# Shaping a minibinder against a DUF3168 protein from Oceanibaculum

The target, a DUF3168 domain-containing protein or one domain of it: MEQALAAWLLAQLPVAAILGARLYPLVLPQEGQLPAATYQRIGADIEYDLDGPAGLERPLVQIDCWGSSFADARGLAGAIRDALHGYAGPMGDVTVQRIIIEREADEYEAETQLYRCGADYRISVST

The starting design, an 84-residue minibinder: QLINLSKEEIDYIQAFANIVLYLAERIKDKEEKKKLIEEASKYLKEFLEEAESNPSASAARKRLGKFLAKAEEIIEEYAEAAKQ

The site comprised a helical, largely nonpolar stretch of the target around Leu10, Ala11, Leu13 and Ala17, together with loop residues Gly20, Ala21, Arg22 and Gln33. The binder met it with its first two helices. All structures and binding effects described here came from computation, not laboratory measurement.

Each round altered the incumbent, the best design so far. Changed residues always belong to the binder, and target residues are identified as such.

## Side chains of the first two helices

Round 1 put phenylalanine in place of Leu21 and alanine in place of Ile37. Both original residues, on the first and second helices respectively, packed against target Leu13. Predicted binding was sharply reduced, and no reliable pose emerged. Enlarging one side chain while shortening the other may have spoiled the fit around that leucine.

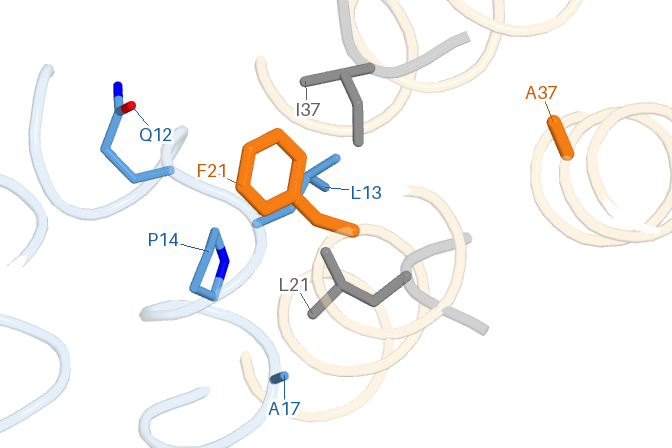
Phe21 and Ala37, laid onto the earlier pose near target Leu13, with old side chains gray, new ones orange and target residues blue. These views use one predicted model apiece and draw its polar contacts as dashes; the discussion ignores those that don't recur across predictions.

Round 2 tried glutamate in place of Gln1, which grazed target Pro25 and Tyr39, and isoleucine in place of Leu48, which lay against target Leu10. The variant was expected to be a much weaker binder. It could not be placed with confidence, leaving the roles of the added charge and altered branching unresolved.

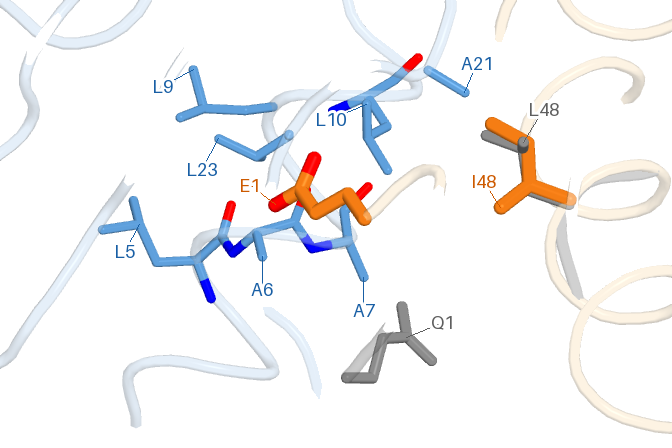
Glu1 and Ile48, laid onto the earlier pose, with target residues including Ala7, Leu10 and Ala21.

In round 3, glycine went in place of Gln14 and glutamate in place of Ser41. The glutamine hydrogen-bonded to target Arg22 and the backbone of target Ala17 and Ile18, and the serine to the backbone of target Ala11. Predicted binding was greatly reduced. Gly14 barely reached the target, while Glu41 bonded to the backbone of target Leu13 instead. Losing the glutamine's network was a plausible cause, though both changes may have mattered.

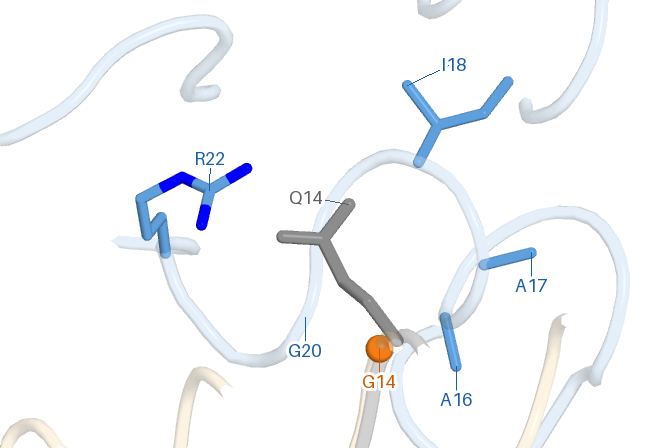
Glycine in place of Gln14, beside target Ala17, Ile18 and Arg22.

Round 4 introduced arginine in place of Asn18, which packed on target Ala17 and hydrogen-bonded to its backbone, and alanine in place of Lys83, a third-helix residue with no steady target contact. Predicted binding improved, and this design became the incumbent. Arg18 made the same contacts as asparagine and Ala83 made none, so the contacts did not explain the gain.

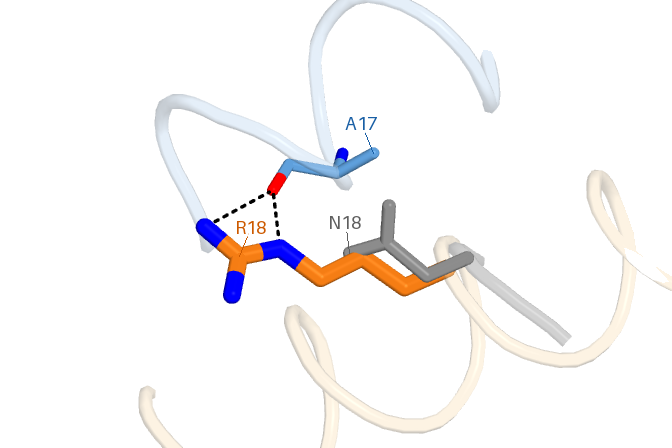
Arginine in place of Asn18, beside target Ala17.

Round 5 placed arginine at the hydrogen-bonding Gln14 position and serine in place of binder Ala17, which nestled against target Leu13, Ala16 and Ala17. A far weaker binder was predicted, with no dependable pose. Arginine might have been repelled by target Arg22, and serine's hydroxyl may have suited the nonpolar patch poorly.

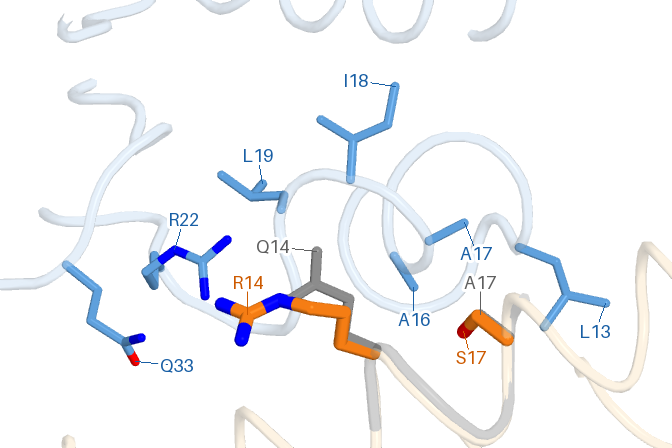
Arg14 and Ser17, laid onto the earlier pose near target Leu13, Ala17 and Arg22.

## The helical face from target Gln3 to Ala17

Round 6 made two second-helix changes: leucine in place of Lys45, which only brushed target Ala11, and tyrosine in place of Glu52, which had no steady contact. The design was expected to be a stronger binder, and both changes were carried forward. Leu45 packed on target Ala7 and Ala11, and Tyr52 on target Gln3 and Ala7. Binder Leu48 also gained target Ala11, while binder Leu21 lost target Pro14. Together, the new side chains probably buried more of the alanine-rich surface than their charged predecessors had.

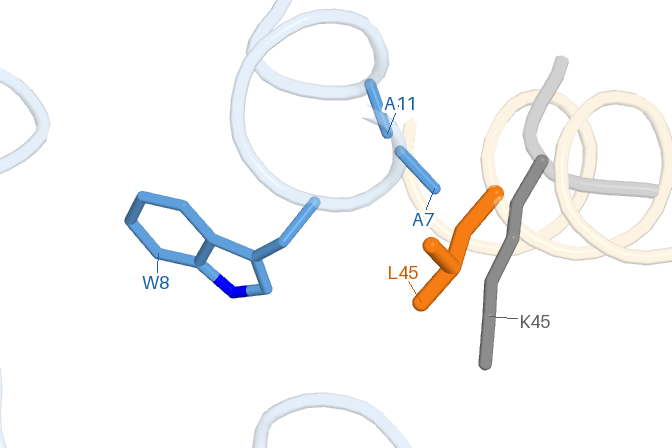
Leucine in place of Lys45, beside target Ala7, Trp8 and Ala11.

Round 7 tested tryptophan in place of Ala40, which touched target Leu13, and asparagine in place of Ser41, the backbone partner of target Ala11. Predicted binding was heavily reduced. Trp40 still touched target Leu13, but Asn41 shifted its hydrogen bond to that residue's backbone, and binder Ala17 lost contact with it. The larger side chains may have wedged the surfaces apart.

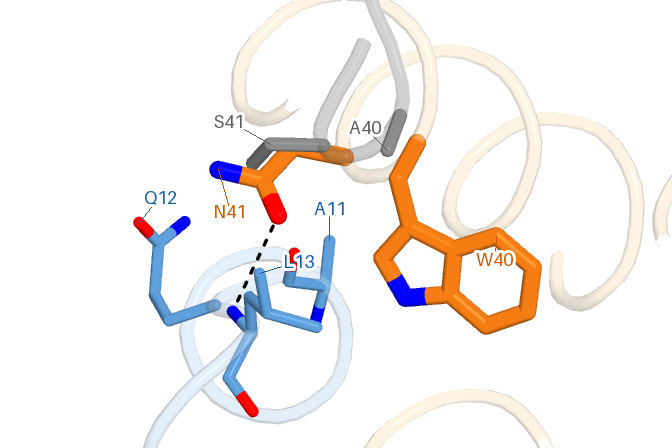
Trp40 and Asn41 in place of alanine and serine, beside target Ala11, Gln12 and Leu13.

For round 8, valine stood in place of binder Ala17, against target Leu13, Ala16 and Ala17, and glutamate in place of Tyr52, against target Gln3 and Ala7. The expected result was a much weaker binder, lacking a trustworthy pose. Valine could have crowded a tight spot, while glutamate gave up the aromatic packing surface.

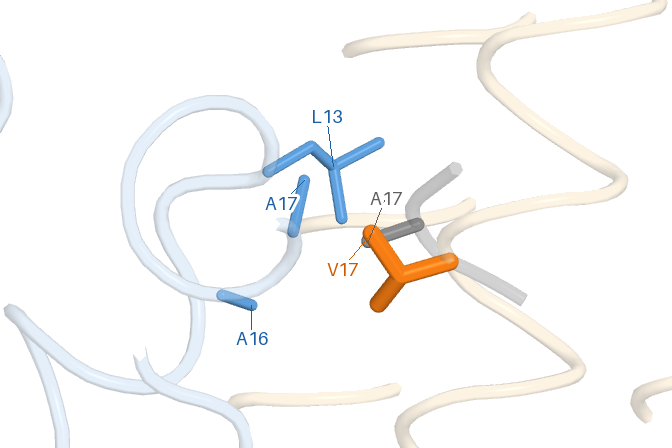
Valine in place of binder Ala17, beside target Leu13, Ala16 and Ala17.

Round 9 used lysine in place of Arg18, which bonded to the backbone of target Ala17, and valine in place of Ile37, which packed on target Leu13. Predicted binding was essentially unchanged, and the incumbent stayed. Lys18 kept the packing but lost the hydrogen bond, Val37 scarcely touched the leucine, and binder Tyr52 picked up target Ala6. Neither weakened interaction seemed essential.

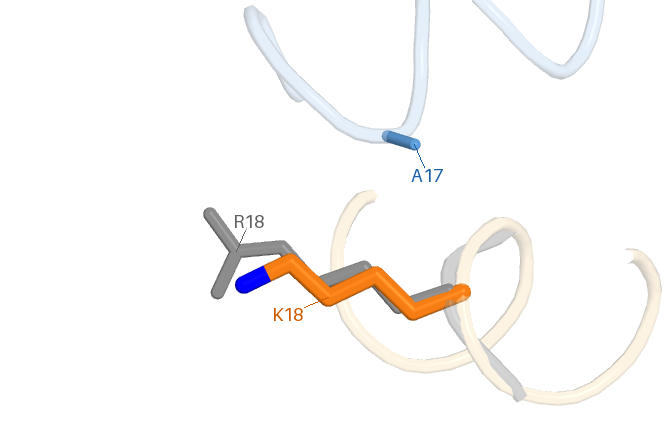
Lysine in place of Arg18, beside target Ala17.

Round 10 altered two binder alanines that touched target Leu13, with glycine in place of Ala17 and glutamine in place of Ala40. Predicted binding was severely reduced, and the pose became uncertain. Glycine removed a methyl group and tends to loosen helices, whereas glutamine brought polar bulk to a nonpolar contact. Either might have been responsible.

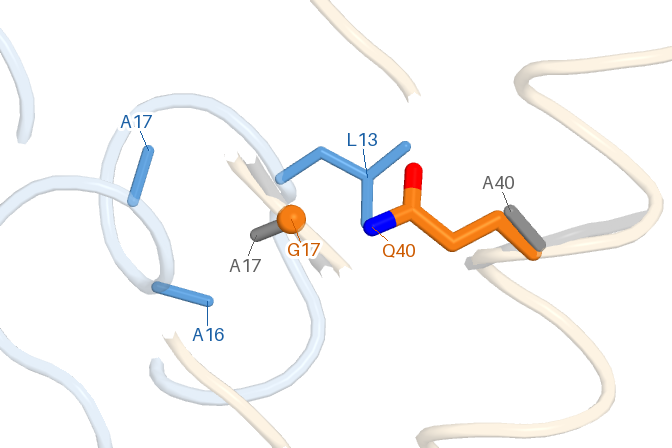
Gly17 and Gln40, laid onto the earlier pose near target Leu13, Ala16 and Ala17.

Round 11 again tried valine in place of Ile37, next to target Leu13, now with phenylalanine in place of Leu44, which rested on target Ala11. This pairing was expected to bind far more weakly. Phe44 reached target Ala11, Leu13 and Ala16, but binder Ala17 lost target Leu13 and binder Ser41 lost its hydrogen bond. Since Val37 had been tolerated in round 9, the ring was the likelier cause, apparently gaining contacts at its neighbors' expense.

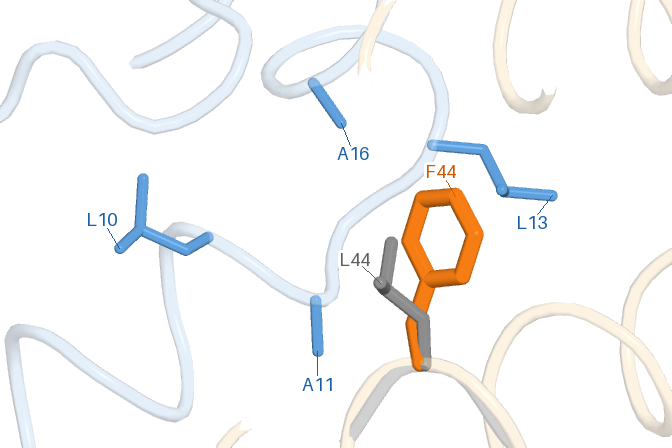
Phenylalanine in place of Leu44, among target Leu10, Ala11, Leu13 and Ala16.

In round 12, leucine went in place of binder Ala17 and isoleucine in place of Leu21, both at contacts with target Leu13. Predicted binding was again much reduced, with no convincing pose. Both replacements were nonpolar, which suggested a problem of size or shape.

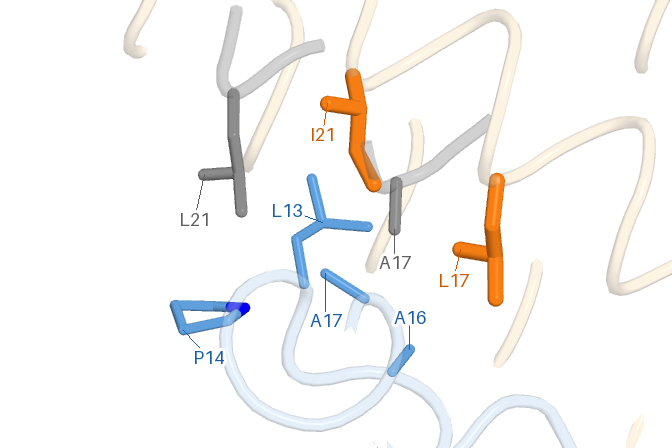
Leu17 and Ile21, laid among target Leu13, Pro14, Ala16 and Ala17.

## The loops and edges of the site

Round 13 combined serine in place of Lys7, which lightly touched target Gln33, with phenylalanine in place of Arg18, which packed on and bonded to target Ala17. The variant was expected to be a considerably weaker binder. Its pose shifted, and neither new residue made steady contact. Position 18 had accepted asparagine, arginine and lysine, so a rigid nonpolar ring may have been unsuitable there.

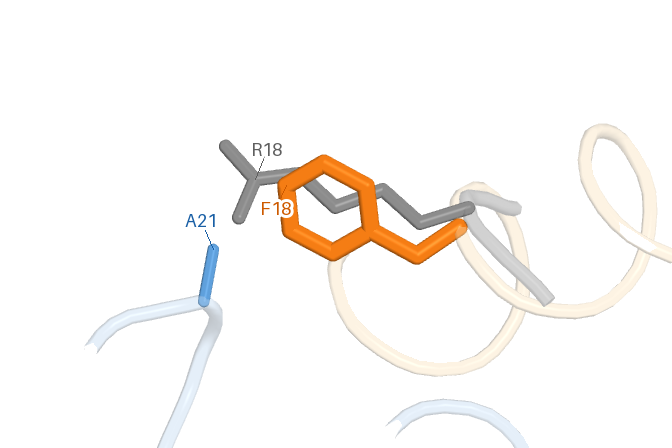
Phenylalanine in place of Arg18, with target Ala21 drawn and the old binder laid onto the new pose.

Round 14 put aspartate in place of Ile10, a first-helix residue packed on target Gly20 and Arg22, and isoleucine in place of Leu68, a third-helix residue without steady target contact. Predicted binding was improved, giving a new incumbent. Asp10 formed a salt bridge with target Arg22 and a hydrogen bond to the backbone of target Ala21. Binder Asn4 and Leu5 gained packing on target Tyr24 and Ala21 respectively, and binder Lys7 bonded to target Gln33. Ile68 still made no contact, so charge pairing was the likelier explanation, although it was not tested alone.

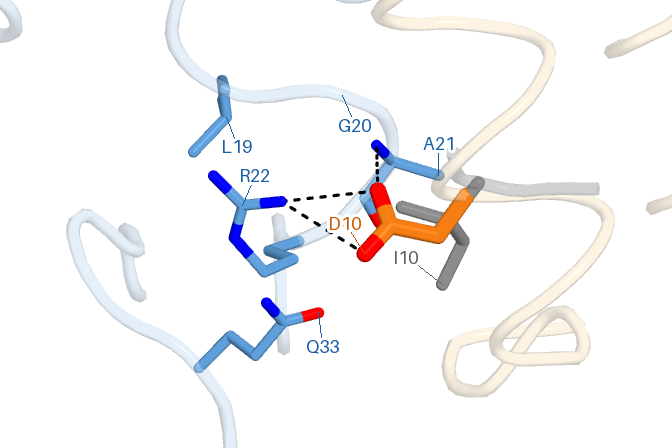
Aspartate in place of Ile10, near target Gly20, Ala21, Arg22 and Gln33.

Round 15 revisited isoleucine in place of Leu48, by now touching target Ala7, Leu10 and Ala11, alongside glycine in place of Ala71, which lacked steady contact. Predicted binding held about level, and neither change was kept. Ile48 lost target Ala11, while binder Leu2 and Ile37 gained packing on target Pro25 and Leu13 respectively. This tolerance cast suspicion on Glu1 in round 2, though the surrounding binder had since changed.

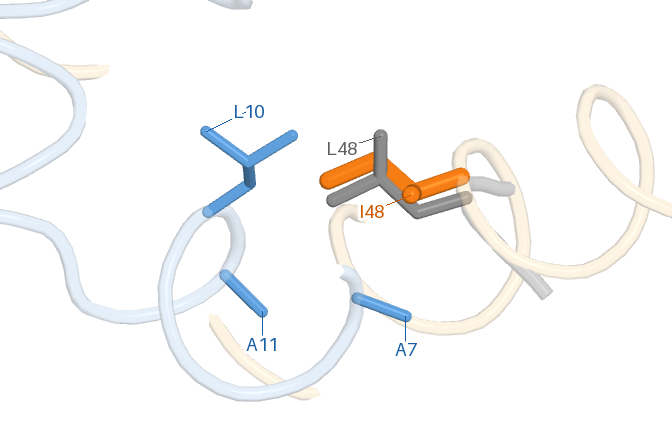
Isoleucine in place of Leu48, beside target Ala7, Leu10 and Ala11.

Round 16 tried threonine in place of Ile3, a loop residue resting on target Pro25, and phenylalanine in place of Lys7, now bonded to target Gln33. Predicted binding was little changed, so the incumbent remained. Thr3 touched target Tyr24 and Pro25, Phe7 made no steady contact, and binder Asn4 lost target Tyr24. These edge contacts appeared negotiable.

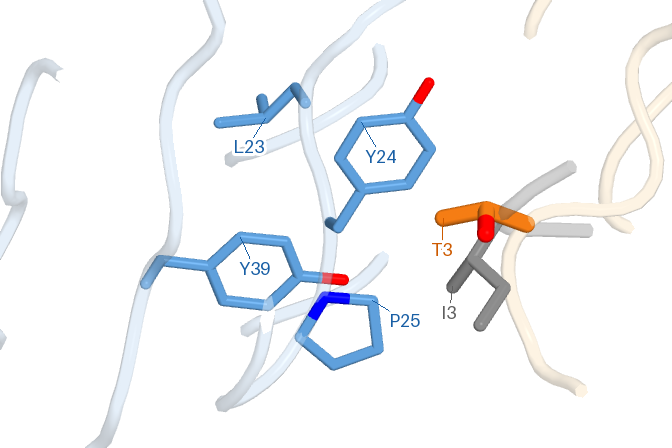
Threonine in place of Ile3, near target Leu23, Tyr24, Pro25 and Tyr39.

## What the target asks of a binder

The best design overall came from round 14: QLINLSKEEDDYIQAFARIVLYLAERIKDKEEKKKLIEEASKYLLEFLEEAYSNPSASAARKRLGKFIAKAEEIIEEYAEAAAQ

It carried Asp10, Arg18, Leu45, Tyr52, Ile68 and Ala83. Its interface was modelled with confidence, and it was expected to be a much stronger binder than the starting design.

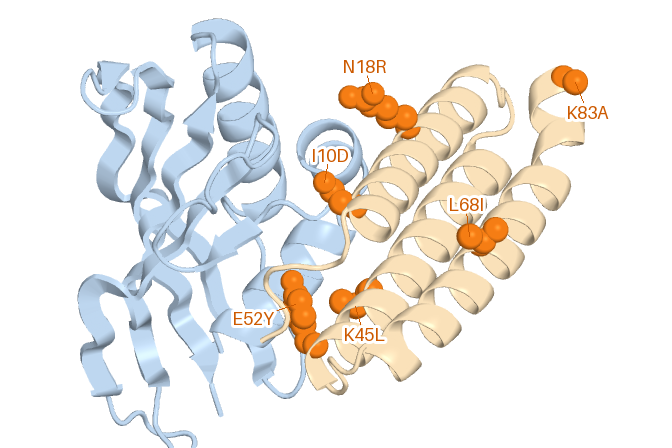
The final complex, with the target pale blue, the binder pale orange and side chains differing from the start as orange spheres.

The predictions favored a close nonpolar fit around target Ala11 and Leu13, using alanine at binder positions 17 and 40 and leucine at 21 and 44. They also favored extending that surface toward target Ala7 with Leu45 and Tyr52. The preferred polar binder residues were Ser41 and Gln14 for backbone hydrogen bonds, Asp10 opposite target Arg22, and arginine or lysine at 18. Binder positions 3, 7, 37 and 48 allowed some variation.

The changes to avoid were replacing binder Ala17 or Gln14, enlarging positions 40 and 41, and placing aromatic rings at 18, 21 or 44. Because changes came in pairs, each warning remained an inference, but the pattern favored a snug center with added contacts at its margins.